The target was the PTS system sorbose subfamily IIB component from the Terrabacteria group, possibly a single domain of it.

Target sequence: MVKLMRIDERLIHGQVAFAWTNSLSADCILVVNDAVAKDKLRATSLKLAAPAEVKFVVKSVSDAITALNGHKTDKYKLFILVDNTKDALALVSAVEEVNHVNLGNMKVKEGTKVLTNSIAVTEDDINNIKEMVAKGAEVECRAVPTDKKVMAETFV

Starting minibinder: SMSRSRRRKLRELMAVLREENPELYRLFAMIEKANGSFSGLTDDEMRRLGRYAEQLPDVFFAFFELLRA

The predicted pose of the binder on its target:
């Protein structure tokens, strides 16, 4: 069962990953990222930063879609991590079970609009968020699980 | 203990690093031997380390997190 998909540009960092894993009662973390899936050093670094008691898996976007639609993950309380809105939209579009999206950590950079303390978005991000909402996904803003949930559609 | 677990994880990271990026492996090994000090690195090694930190931030965070513990 997919518990939540979080967009976090750092993927796994510090106590934030532990807090979300505990809040969701997750027993598996799935990192979906094409670059990380091909990079043994980055994949190992993320695995070592993840909670020790939780299964950790890295997949490309296409392999993640195949695994999710093939029901290979049904037995897990799955916490999904992506680092961008394009990959998030790809998962929402292809996998009906991926329908709760958390905007968690998206850095300020040139051309971004600040939505919250931890979330800045480009025009492409805004378009991807709108499309996820149009496909029926709940897209919400929280840095940590104890924050008040604010729906992203109120800003875009 | 948590200390042994963190040392085991650090050895795992360093083994992968030796295979995937031998230059960064050598720089990290010098830092590890010096208990996190950069004092043994030349100015050129410091510049190369800085470029790696820009390119591989997750690797750097993992290394220093495991070393610090």

All structures, and the effect of every substitution, were computational predictions rather than measurements.

## Variant 1: A62Y

The first substitution, A62Y, enlarged a residue in binder helix 4 that rested on target S45. The variant ranked worse, and the starting design remained the template for further changes. No reliable pose emerged, so the contacts could not show why tyrosine was unfavorable in this sequence.

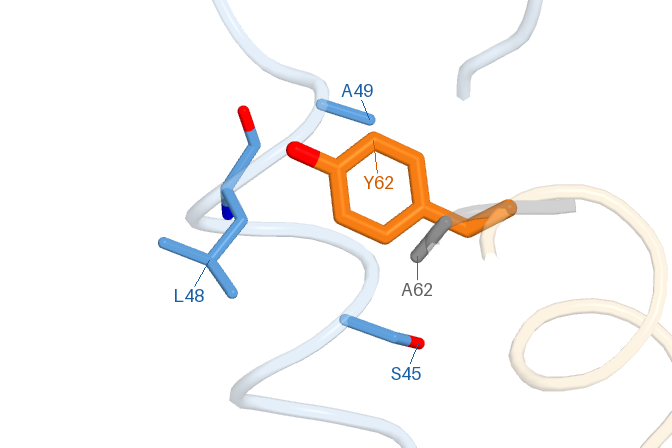
A62Y beside target S45, L48 and A49, with the old side chain gray, the new one orange and target residues blue. Here and below, any dashes link polar atoms that lie close in one sampled model; a bond that most other predictions lack is treated as absent in the text.

## Variant 2: E12D, D58I

E12D shortened a helix 1 residue salt-bridged to target K47, and D58I removed the helix 4 partner of target R42. Predicted affinity was essentially unchanged, and the template was kept. D12 made no lasting contact, but I58 packed against target R42, S45 and L46, and binder L13 settled on target L48. The added packing may have offset the lost salt bridges.

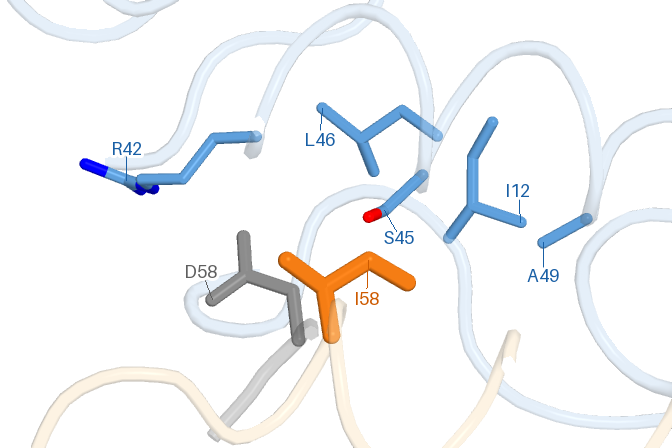
D58I with target I12, R42, S45, L46 and A49.

## Variant 3: E20Q, D58E

E20Q neutralized a helix 1 residue lying against target L41, while D58E lengthened the acid paired with target R42. The variant ranked level with the template and was set aside. Both interactions survived, and E58 also reached target L46, suggesting some latitude in charge at position 20 and length at 58.

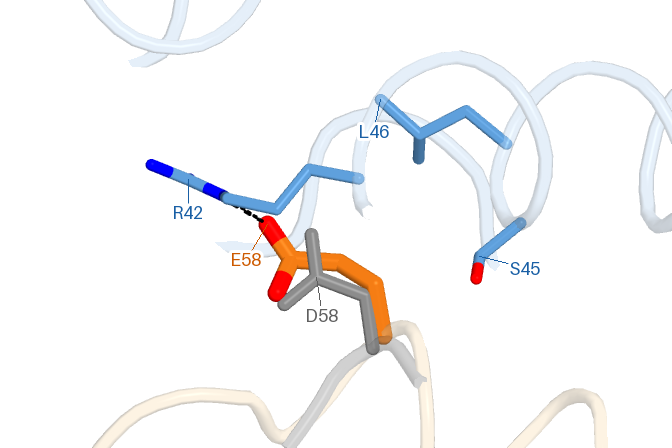
D58E with target R42, S45 and L46.

## Variant 4: K9H, A62G, L66F

K9H replaced a helix 1 lysine that leaned on target L48. In helix 4, A62G removed the methyl group at target S45, and L66F enlarged a residue that grazed L48. Predicted affinity fell, and none was retained. The binder could not be placed with confidence; glycine may have loosened the helix, but its effect was not isolated.

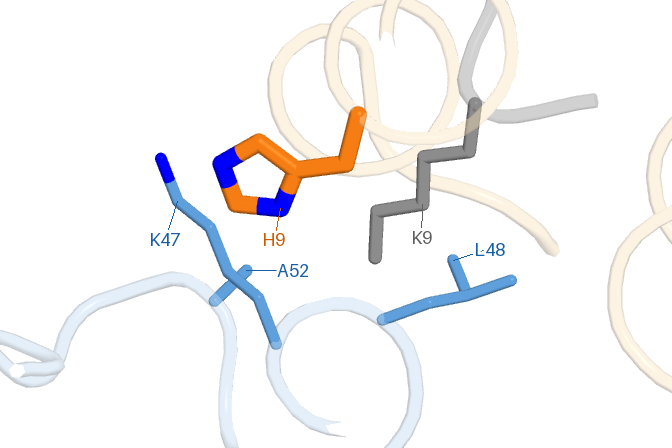
K9H with target K47, L48 and A52.

## Variant 5: E12M, L13R, L17W

E12M, L13R and L17W all lay in helix 1. Binder E12 had paired with target K47, L13 had brushed target L41, S45 and L48, and L17 had packed against L41. This combination ranked far worse and was dropped. Its pose was uncertain, though a new charge and a bulky ring plausibly fitted poorly beside the target's leucines.

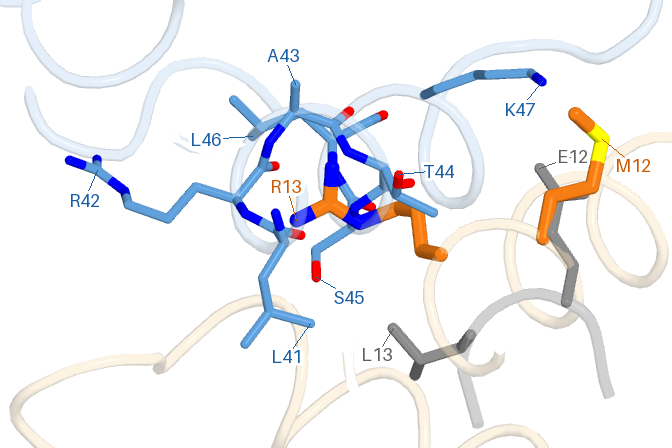
E12M and L13R, laid onto the template's pose, with target residues L41 through K47.

## Variant 6: V16I, D58K

V16I enlarged a helix 1 residue nestled against target K40, L41 and T44, and D58K reversed the charge facing target R42. Predicted affinity fell steeply, leaving the template in place. No dependable pose was found. Repulsion between K58 and R42 was a likely cause, although crowding at position 16 could have contributed.

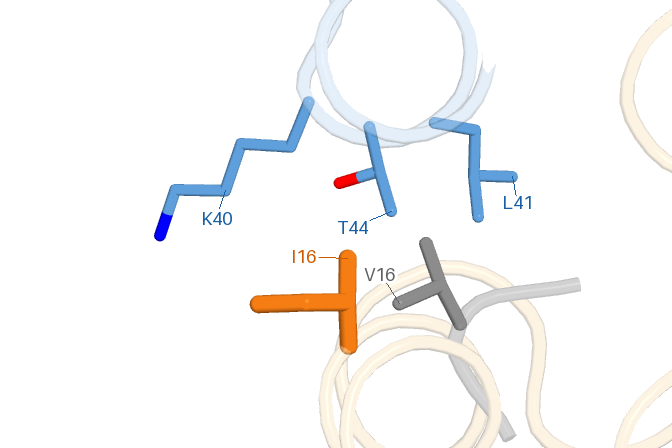
V16I with target K40, L41 and T44.

## Variant 7: L17A

L17A trimmed a helix 1 leucine that touched target L41. Predicted affinity rose sharply, and this variant became the template. A17 still met L41, while binder E20 lost that contact and L13 came to pack against target L48. The smaller side chain probably let helix 1 sit more comfortably along the target helix.

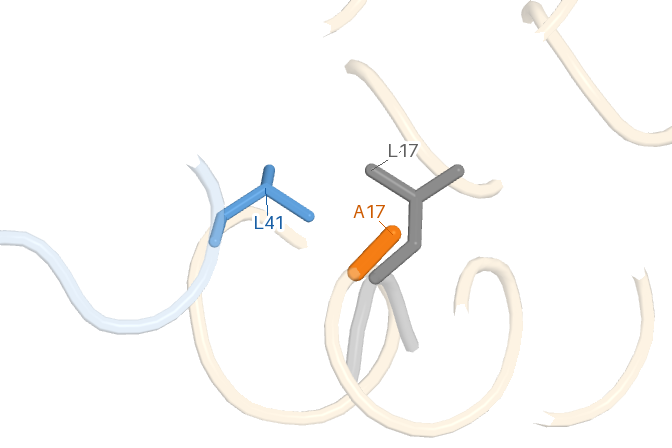
L17A beside target L41.

## Variant 8: E12K, A62K

E12K reversed the charge paired with target K47, and A62K lengthened the residue on target S45. The variant ranked worse than the new template and was discarded. K12 lay against target T44, and K62 stretched across S45, L48 and A49. The wider contact apparently did not repay the lost salt bridge or the cost of placing a charge on a largely nonpolar patch.

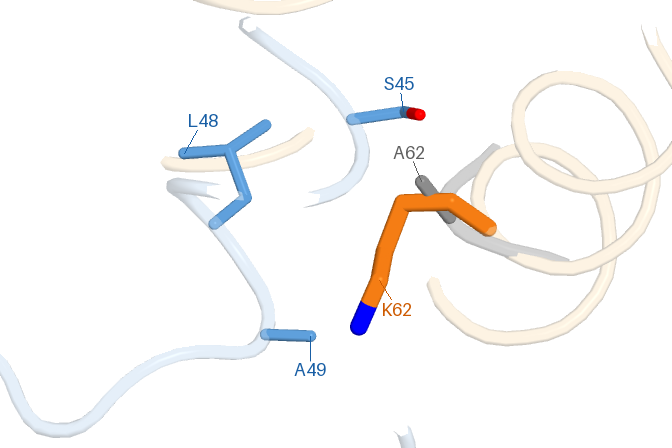
A62K with target S45, L48 and A49.

## Variant 9: L56M, A62F

L56M altered a loop residue resting on target R42, and A62F put a ring in place of the methyl group at target S45. The pair ranked better and was carried forward.

M56 kept the R42 contact, while F62 covered target S45, L48 and A49. Binder V59 gained packing on S45, and K9 exchanged packing on L48 for a hydrogen bond to its backbone. Binder E12 left target K47 for L48, from which L13 withdrew. An uncharged ring likely suited this patch, though the two substitutions were not tested separately.

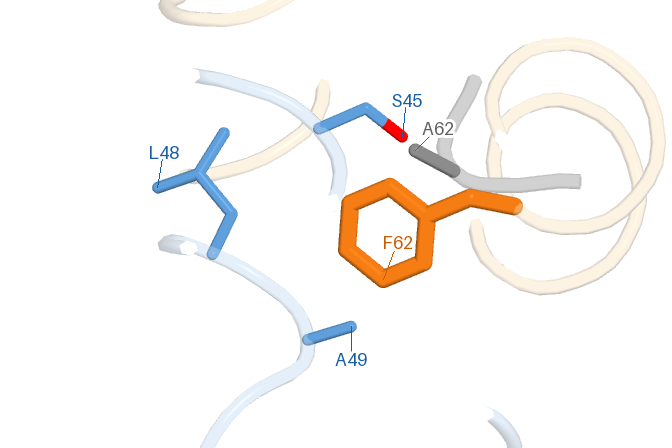
A62F with target S45, L48 and A49.

## Variant 10: E12Q, M56R

E12Q neutralized the residue now on target L48, and M56R put a positive charge where methionine touched target R42. Predicted affinity fell, so neither was adopted. Q12 stayed on L48, while R56 packed against target D39 and R42 and formed a salt bridge with D39. The like charge of R42 may have outweighed that attraction.

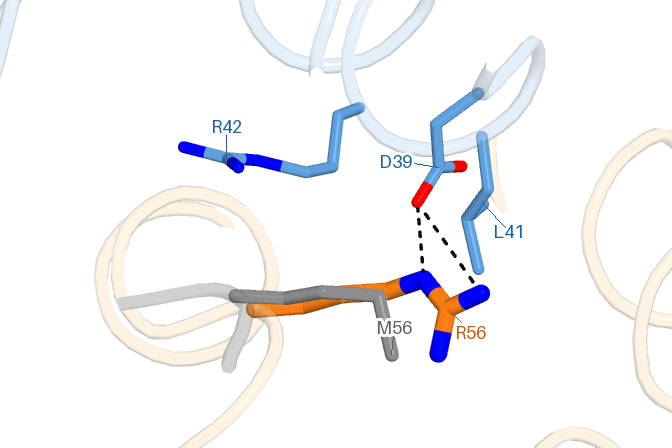
M56R with target D39, L41 and R42.

## Variant 11: M30K, E32I, F60V

M30K and E32I in helix 2, with F60V in helix 4, changed residues that had no persistent contact with the target. Predicted affinity rose, and all three entered the template. The new side chains also stayed off the interface, but binder E65 gained a salt bridge to target R10. An adjustment of the binder's own helix packing may have been responsible; no single substitution could be credited.

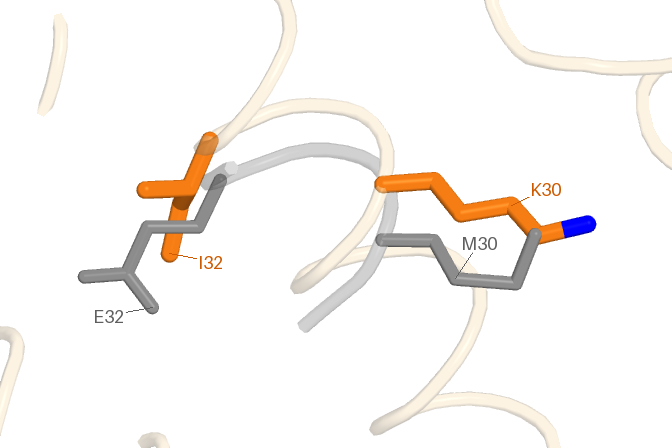
M30K and E32I, with no target residue near enough to draw.

## Variant 12: E19Q

E19Q removed a charge from a helix 1 position that did not steadily engage the target. The ranking hardly moved, and the template stood. Q19 likewise found no partner, consistent with a position that mattered little to recognition.

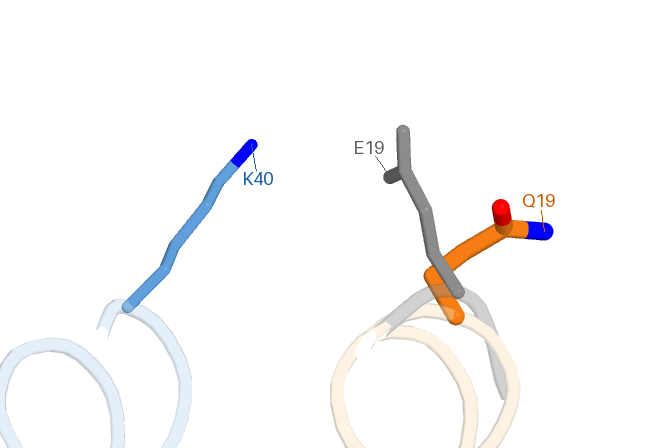
E19Q with target K40.

## Variant 13: E12D, F62Y

E12D shortened the acid on target L48, and F62Y added a hydroxyl to the ring covering target S45, L48 and A49. Predicted affinity held about steady, and neither was taken up. D12 still touched L48. Y62 packed against L48 and A49 and hydrogen-bonded to the L48 backbone, while binder V59 lost S45. The contrast with variant 1 suggested that tolerance of tyrosine depended on the surrounding sequence, perhaps including A17.

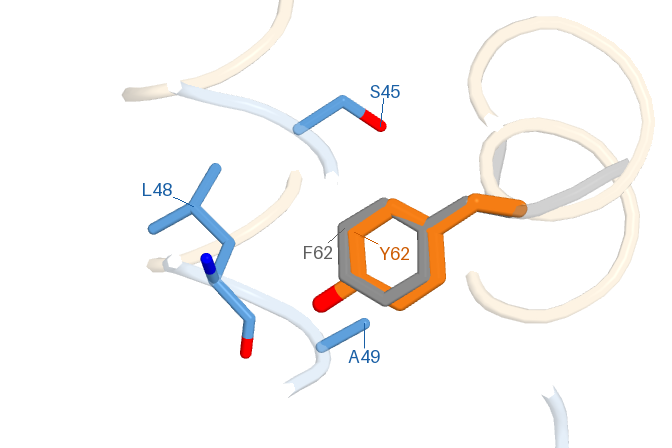
F62Y with target S45, L48 and A49.

## Variant 14: L24Q, F62L

L24Q put a polar side chain at a helix 2 position that skimmed target L41, and F62L removed the ring from target S45, L48 and A49. The result ranked far worse and was not kept.

Q24 remained marginal, and L62 fell short of A49. Binder D58 gained packing on target R42 but lost a backbone hydrogen bond with S45, and E65 parted from target R10. Reduced coverage at position 62 may have unsettled helix 4, or glutamine may have disturbed the binder's fold.

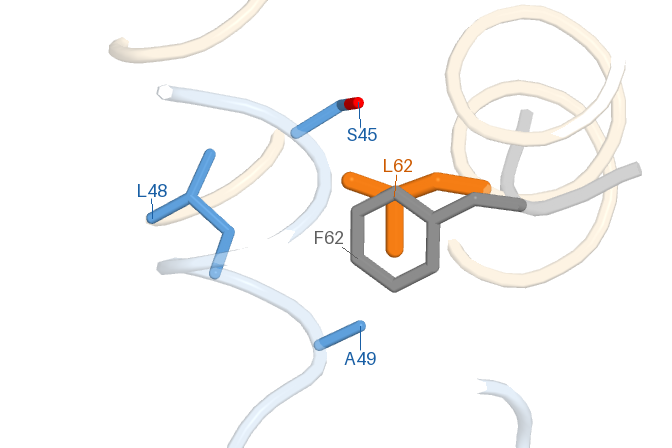
F62L with target S45, L48 and A49.

## Variant 15: L13F, E65I

L13F enlarged a helix 1 residue then resting on target S45, and E65I removed the helix 4 acid paired with target R10. A large fall in predicted affinity left the template unchanged. F13 met target L41 instead, and I65 had no stable partner. Binder E12 regained target K47, but M56 lost target R42, and D58 lost its hold on target S45 and L46. Displacement by the ring and loss of the R10 salt bridge were both plausible causes.

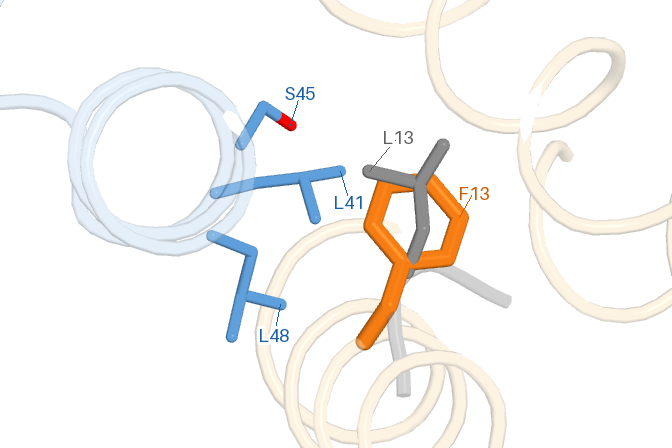
L13F with target L41, S45 and L48.

## Variant 16: V16Q, E20Y, F62W

V16Q changed the valine against target K40, L41 and T44; E20Y, the glutamate then on K40; and F62W, the ring on target S45, L48 and A49. The variant ranked far worse.

Q16 touched only T44, forming a hydrogen bond, while Y20 lay on K40 and L41 and W62 covered the same residues as F62. Binder K9 lost its hydrogen bond to L48, and binder L13 and D58 lost their S45 contacts. The larger side chains may have propped the helices apart.

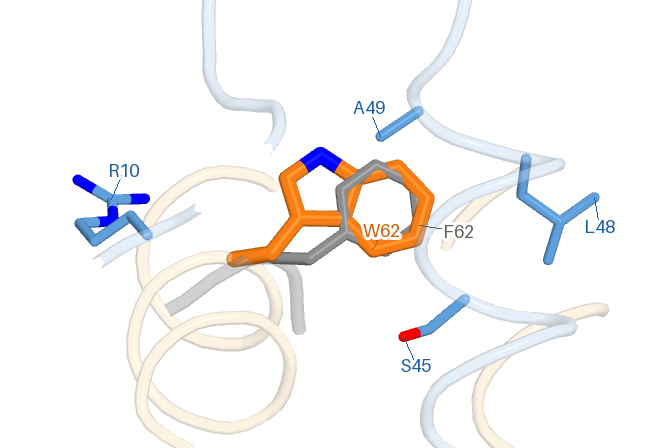
F62W with target R10, S45, L48 and A49.

## The final design

Variant 11 was the best overall and ranked far better than the start. It carried L17A, M30K, E32I, L56M, F60V and A62F.

Final sequence: SMSRSRRRKLRELMAVAREENPELYRLFAKIIKANGSFSGLTDDEMRRLGRYAEQMPDVVFFFFELLRA

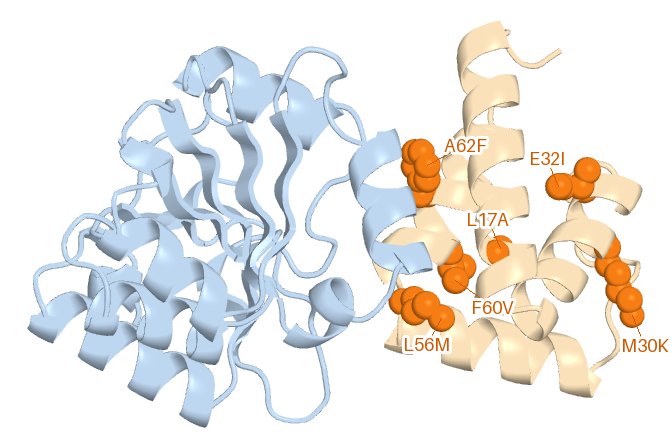
The final complex, with the target pale blue, the binder pale orange and side chains that differ from the start as orange spheres.

The predictions favored a binder that laid helices 1 and 4 against the target's helical stretch from K40 to A49. Near target L41 they favored compact nonpolar side chains: binder V16, V59 and especially A17, the only gain traced to a single substitution. Binder L13 met target S45, while K9 and E12 contacted target L48. The target patch of S45, L48 and A49 was well served by phenylalanine at binder position 62, with tyrosine comparable in a late template.

Around this packing, the favored design set acidic D58 and E65 against target R42 and R10, respectively, with neutral M56 beside R42. Position 58 also tolerated glutamate or isoleucine in the starting background.

The predictions disfavored variants with positive charge at binder positions 56, 58 or 62, extra bulk at 13, 16 or 17, leucine or tryptophan at 62, or loss of the acid at 65. Each of those changes came with others, so its individual cost remained an inference.